Student: The target is a phage tail protein, with this sequence: MKIKQIYFYDGTPFLVVENKDGELNYPKEQWTDIAPPDGLYAPIHFDGKKWIGTSYEEWLEQQPKFEVEEVPDDKDVLIADLTLQLMETQNTVVNLQNDMANLTLQVLESDINA

The starting minibinder is: SNRMRRTVEKAERAGSLSEMADFLIELVEENDDADLLYAALRRIGRAAEHIEHPYRREQSRTLIRQLQRIVDAAAN

This is the structural model for those sequences.
Amino acid sequence: MKIKQIYFYDGTPFLVVENKDGELNYPKEQWTDIAPPDGLYAPIHFDGKKWIGTSYEEWLEQQPKFEVEEVPDDKDVLIADLTLQLMETQNTVVNLQNDMANLTLQVLESDINA
Amino acid sequence: SNRMRRTVEKAERAGSLSEMADFLIELVEENDDADLLYAALRRIGRAAEHIEHPYRREQSRTLIRQLQRIVDAAAN
């Protein structure tokens, strides 16, 4: 399966995937294969030659003004960390189970052929 | 194999959106195990949430969602 990364002129990344006939059907909207430079602030756009972003100061003025972000208490931080550790452990267990199953099949196949 | 794990680590450490996308595309093109691909994309997505630049973080989310949909379509 072939995948090609392009960018719409508003900076949205898009992945073109080959169709059933093996051809890449590009969208009809304006797009470029030139990646936006890192560090631009939204909104950004491609003017046909280069990417143009918003200045940091202008971007900052557009941000919602909230009094003091929520400071998570220690319990909330602990719960979030334990949740991430659980998710990582579950992924590791699934990977080990798959590896063990593949090894078991290889051993069984060797015994049969012997 | 260790190749998939190395590609995941490279995507997590990518210094630009374009570099991250190259490793993500390599990952999906070179592997056909949908369950392993889902796990890899989730892991890279978790790492991407730590990107400080807000526009770069949002673009990384969009790429990962698009790849998840491609894996879904290929698995059906």

Tutor: All the structures and outcomes we discuss are computed predictions rather than experimental measurements.

Student: What happens when the first candidate makes the binder changes E29Q and L67D?

Tutor: It underperforms the starting design in silico and has no reliable placement. Binder E29 originally hydrogen-bonds to the backbone of target I3, and L67 rests against target L15. Putting a charge beside that leucine is plausibly costly, but neither change is tested alone. The starting design remains the parent, our best so far.

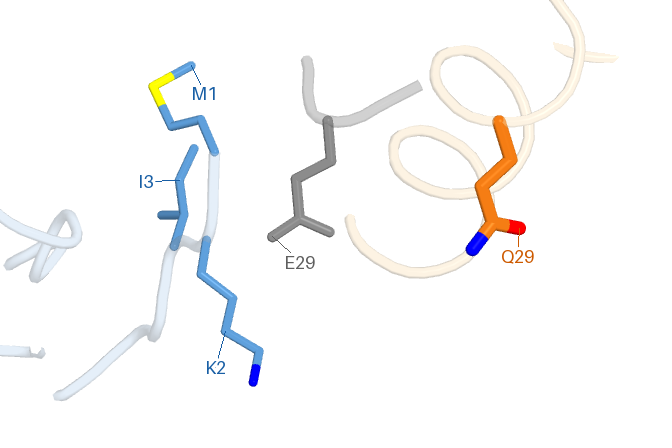
E29Q near target M1, K2 and I3, with the old side chain gray, the new one orange and target residues blue. Dashes in these pictures mark polar contacts in a single prediction; a bond that most other predictions lack is treated as absent in the text.

Student: What about R46V, in helix 3?

Tutor: It comes out about level with the parent and is not kept. The arginine has no steady target partner, whereas valine meets target V77, and binder P54 gains contact with target Y41. These additions bring no clear predicted benefit.

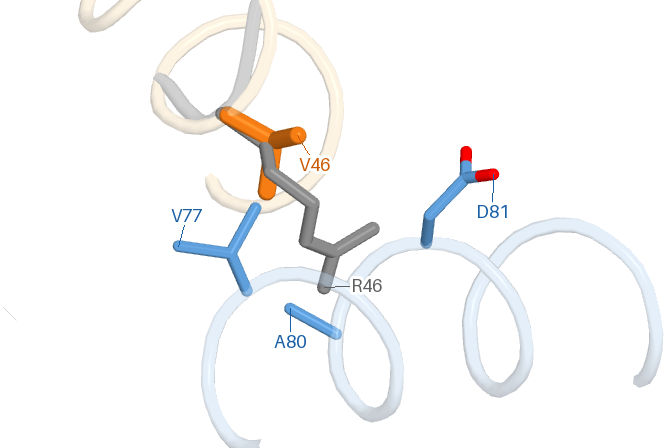
R46V with target V77, A80 and D81.

Student: And R46L at the same position?

Tutor: The prediction is again essentially unchanged, so the parent stays. Leucine lies against target P72, and binder Y55 picks up target P36. The two nonpolar replacements find different partners to little effect, suggesting that neither fills an important pocket.

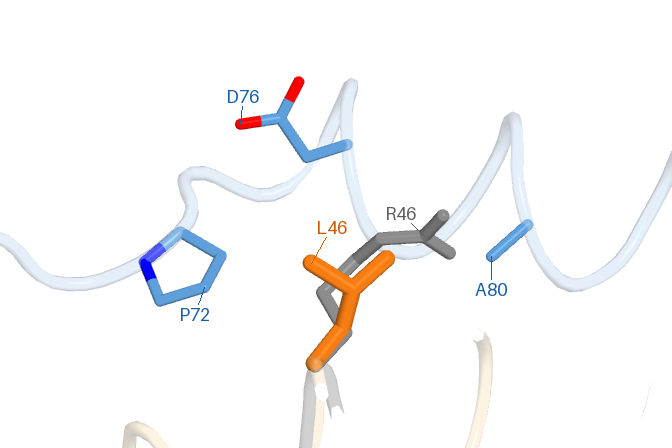
R46L with target P72, D76 and A80.

Student: How does Q66V, in helix 4, fare?

Tutor: It is expected to reduce affinity. Binder Q66 hydrogen-bonds to the backbone of target P13 and L15 while lying against F14 and L15. Valine is shorter and has no amide to make those bonds, which may explain why this candidate cannot be placed with confidence.

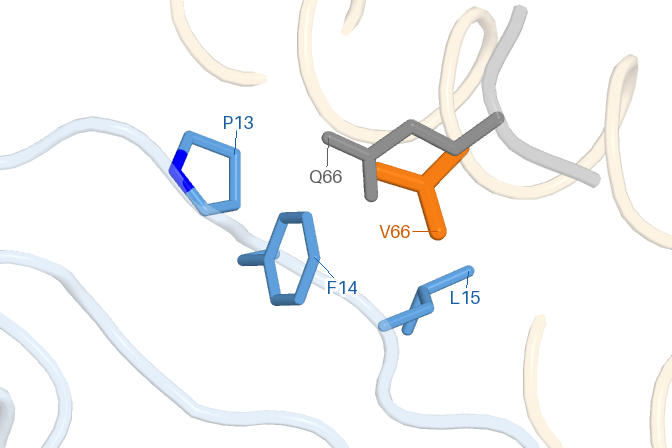
Q66V with target P13, F14 and L15.

Student: Suppose R42K accompanies Q66V?

Tutor: That candidate also comes out behind in the prediction, with an uncertain binding position. Binder R42, in helix 3, only grazes target M87. Lysine preserves its charge but does not rescue a design lacking the Q66 amide.

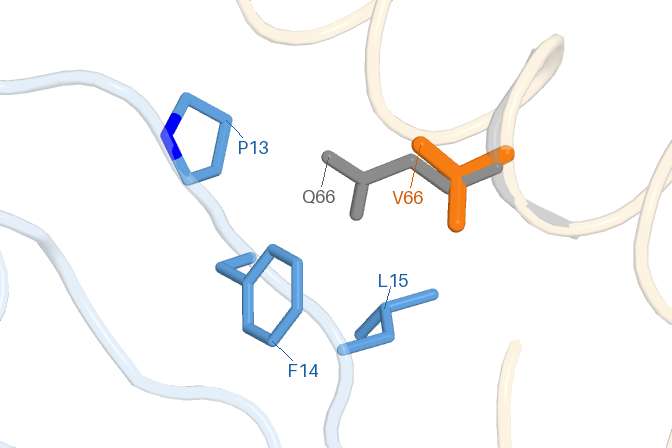
Q66V in the paired candidate, with target P13, F14 and L15.

Student: What does H53N do, in the loop before helix 4?

Tutor: It is computed to be favorable, and this candidate becomes the parent. Histidine contacts target G39 and Y41 and hydrogen-bonds to the G39 backbone; asparagine bonds to the backbone of target L40 instead. The binder shifts, bringing its A21 against target Q5 and its P54 against target Y41. The smaller polar side chain may let it settle more comfortably along this target loop.

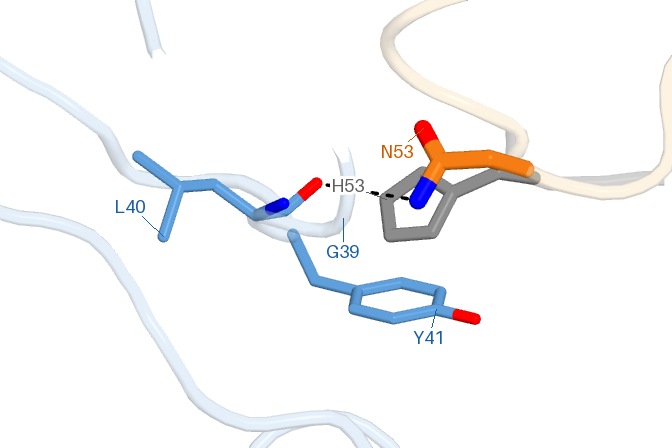
H53N with target G39, L40 and Y41.

Student: On that parent, what about R46L with L67F?

Tutor: The pair is expected to give a weaker binder, and no dependable arrangement emerges. In the parent, R46 brushes target N95 and L67 sits against target L15. Since R46L was neutral earlier, crowding by phenylalanine is the likelier cause, although that comparison involved a different parent.

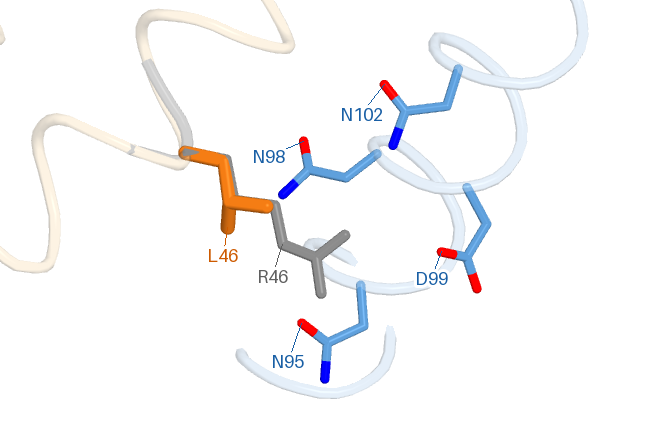
R46L with target N95, N98, D99 and N102.

Student: How does L36V, in helix 3, compare?

Tutor: It is computed to be roughly neutral and is not carried forward. Neither side chain holds a steady target contact in this comparison. Binder E29 loses its packing against target I3, apparently at little cost.

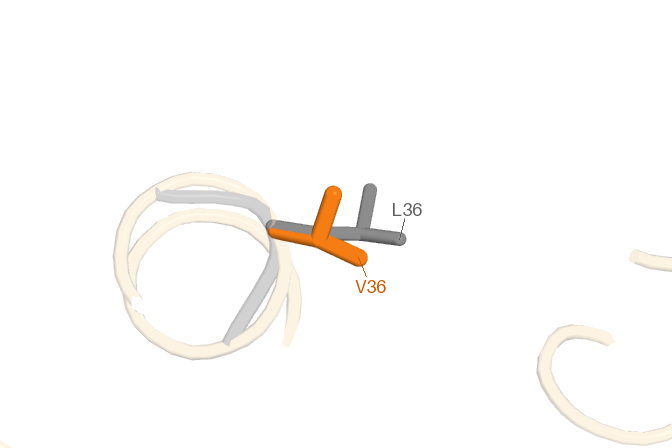
L36V, with no target residue near enough to be drawn.

Student: What comes of D33Y together with I70L?

Tutor: This candidate falls far behind in the prediction and cannot be positioned reliably. Binder D33 is a loop residue without a steady target partner, but I70, in helix 4, nestles among target M1, I3, L15 and V17. Leucine branches differently and may fit that hydrophobic patch poorly, though the new tyrosine could also contribute.

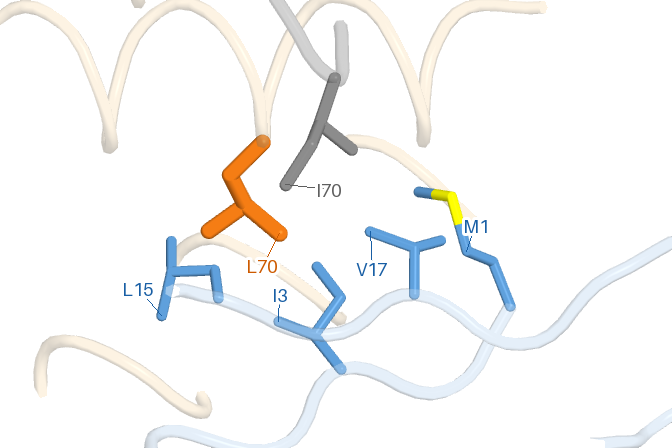
I70L with target M1, I3, L15 and V17.

Student: And I25N, in helix 2?

Tutor: It is computed to be unfavorable. Binder I25 covers target I3 and L15, part of the same hydrophobic patch. Asparagine would put a polar amide against those nonpolar side chains, a likely reason that the modelled complex becomes uncertain.

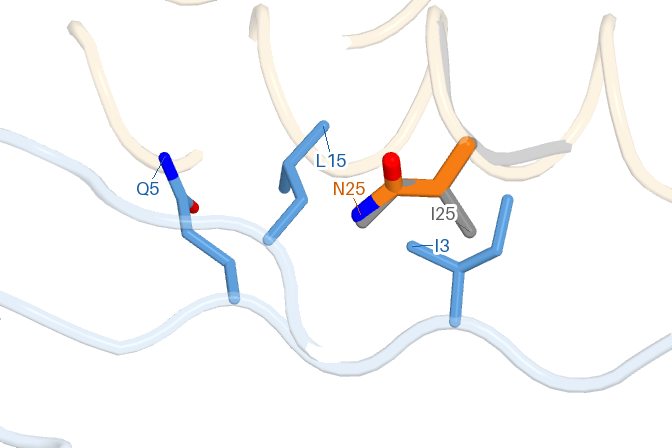
I25N with target I3, Q5 and L15.

Student: What happens with R56K and L67A, both in helix 4?

Tutor: Together they are expected to enhance affinity greatly, and both pass into the new parent. Lysine keeps the salt bridge that arginine makes with target D38, while alanine only skims target L15, where leucine made fuller contact. The binder repositions, and its S18 and D22 gain hydrogen bonds to target Q5, including a backbone bond for S18.

A small side chain at 67 may make room for helix 2 to approach, without the charge of aspartate or the bulk of phenylalanine. Still, neither change is isolated, so the credit belongs to the pair.

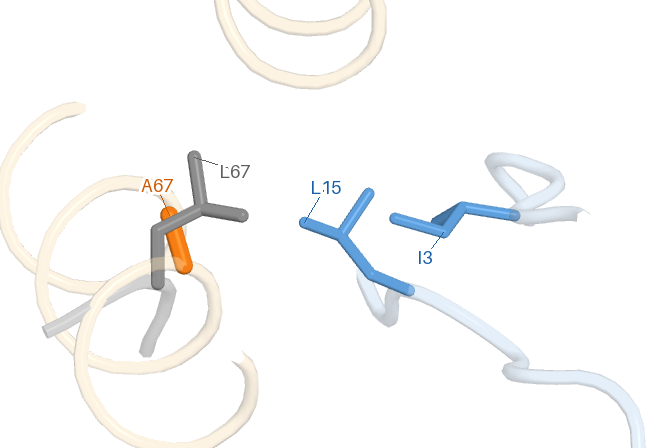
L67A with target I3 and L15.

Student: What if H50R is combined with N53H, restoring that histidine?

Tutor: The candidate underperforms the new parent in silico. Binder position 50, in helix 3, has no steady target contact either way. H53 keeps the bond to the target L40 backbone and touches G39 and Y41, but the binder moves. Its K56 loses the salt bridge to target D38, and its I25 and Y55 lose packing against target K4 and G11, respectively. This fits the earlier preference for asparagine, though H50R may play a part.

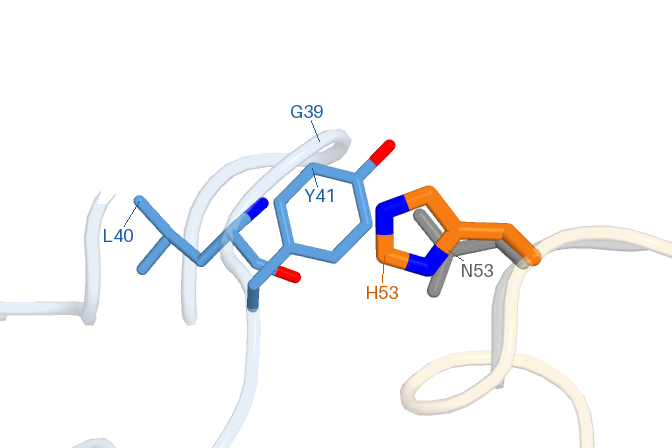
N53H with target G39, L40 and Y41.

Student: How do A39L and L63I fare?

Tutor: They are expected to make a much weaker binder. Position 39, in helix 3, lacks a steady target partner before and after. In helix 4, L63 spans target P13 and L15, whereas isoleucine retains only P13. Binder S18 and D22 also lose their hydrogen bonds to target Q5. Branching nearer the backbone may spoil the fit at 63, but an indirect effect of A39L remains possible.

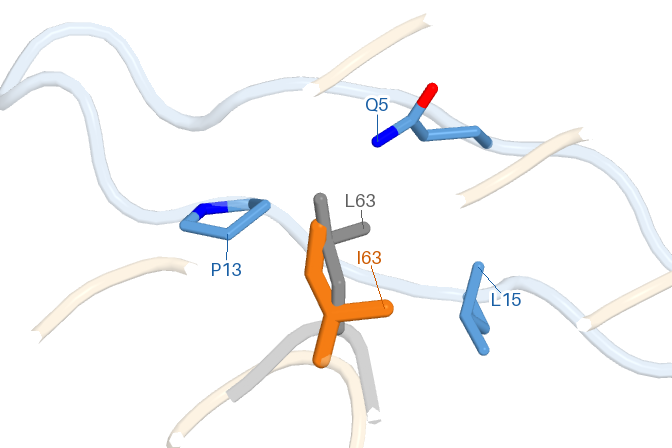
L63I with target Q5, P13 and L15.

Student: What about N53Q with K56F?

Tutor: That pair is computed to be strongly unfavorable. The longer glutamine touches target D38, giving up asparagine's bond to target L40 and its contact with Y41. Phenylalanine cannot form the D38 salt bridge and finds no steady partner. The shifted binder gains contacts from its L17 to target P13 and its Y55 to target P36, but these seem a poor exchange for the polar interactions.

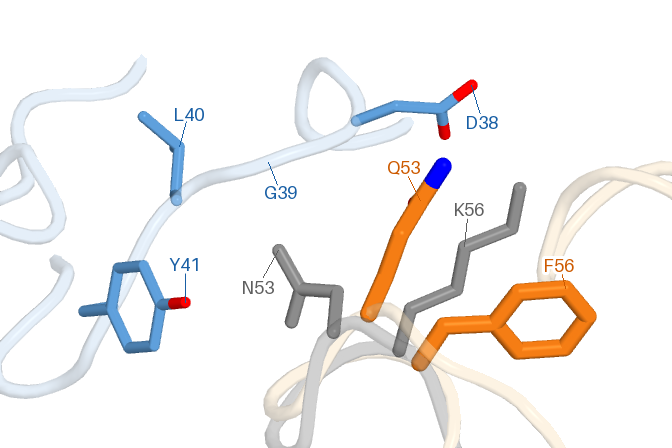
N53Q and K56F with target D38, G39, L40 and Y41.

Student: What does Q68F do, in helix 4?

Tutor: It roughly ties with the parent in silico and is not adopted. Although the binder shifts, neither residue engages the target consistently, so the aromatic ring appears to have little to contribute.

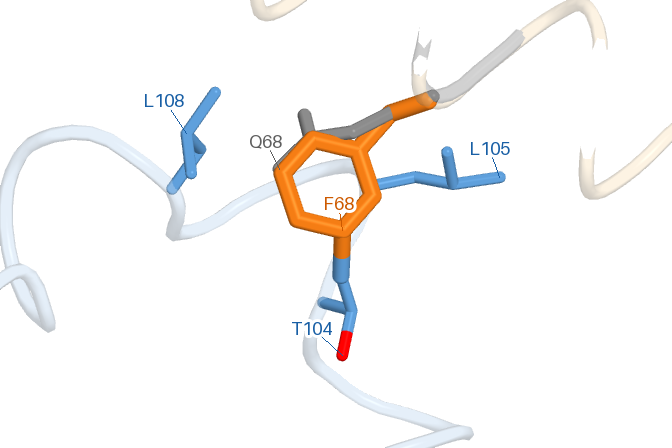
Q68F with target T104, L105 and L108.

Student: And L63F by itself?

Tutor: It is expected to reduce affinity sharply, leaving no trustworthy placement. Binder L63 fits against target P13 and L15, and a rigid ring is probably too bulky there. Being hydrophobic does not appear to be enough at this position.

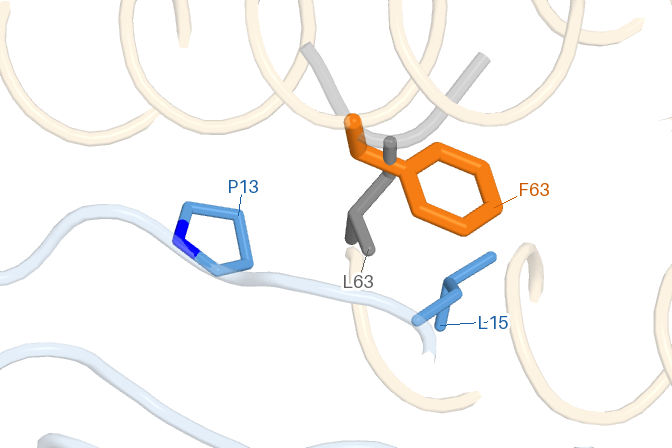
L63F with target P13 and L15.

Student: How does S18D with K56F compare?

Tutor: It comes out far behind in the prediction. In helix 2, D18 hydrogen-bonds to target Y7 in place of Q5, while binder L17 gains a backbone bond to target Q5 and contact with Y7. Binder D22 loses its bond to target Q5, binder N53 loses contact with target Y41, and F56 forfeits the salt bridge to target D38. Both candidates containing K56F fare very poorly, which suggests the charge matters, though neither isolates it.

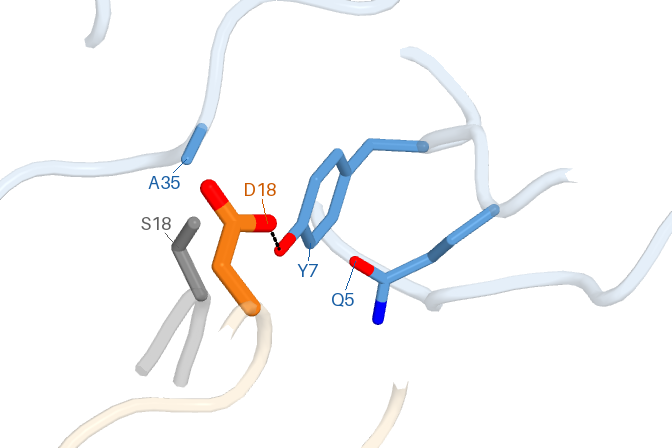
S18D with target Q5, Y7 and A35.

Student: Which design is best overall?

Tutor: The one carrying H53N, R56K and L67A, which is expected to be a much stronger binder than the start and has a confidently predicted interface. Its sequence is: SNRMRRTVEKAERAGSLSEMADFLIELVEENDDADLLYAALRRIGRAAEHIENPYKREQSRTLIRQAQRIVDAAAN

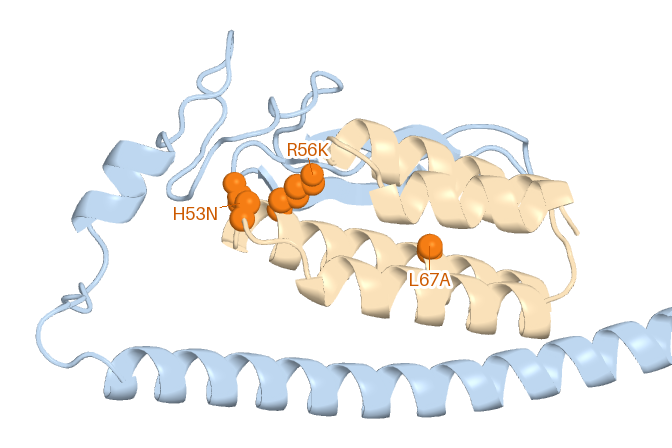
The final complex, with the target pale blue, the binder pale orange and the side chains from H53N, R56K and L67A as orange spheres.

Student: So what does this target want from a binder?

Tutor: The predictions favor closely fitted nonpolar side chains over the target strands bearing I3, P13, L15 and V17, supplied by binder I25, V28, L63 and I70. They also favor hydrogen bonds to the target backbone, particularly from glutamine at binder position 66 and asparagine at 53, with E29 and Y55 making others. The best model pairs a positive residue at 56, facing target D38, with a small alanine at 67, and has binder S18 and D22 bonding to target Q5.

They disfavor polar asparagine at binder position 25, an aromatic ring at 63 and loss of the amide at 66. Paired changes also caution against altered branching at 63 or 70, charge or extra bulk at 67, and removing the charge at 56. Nonpolar replacements at 36, 46 or 68 offer no predicted gain.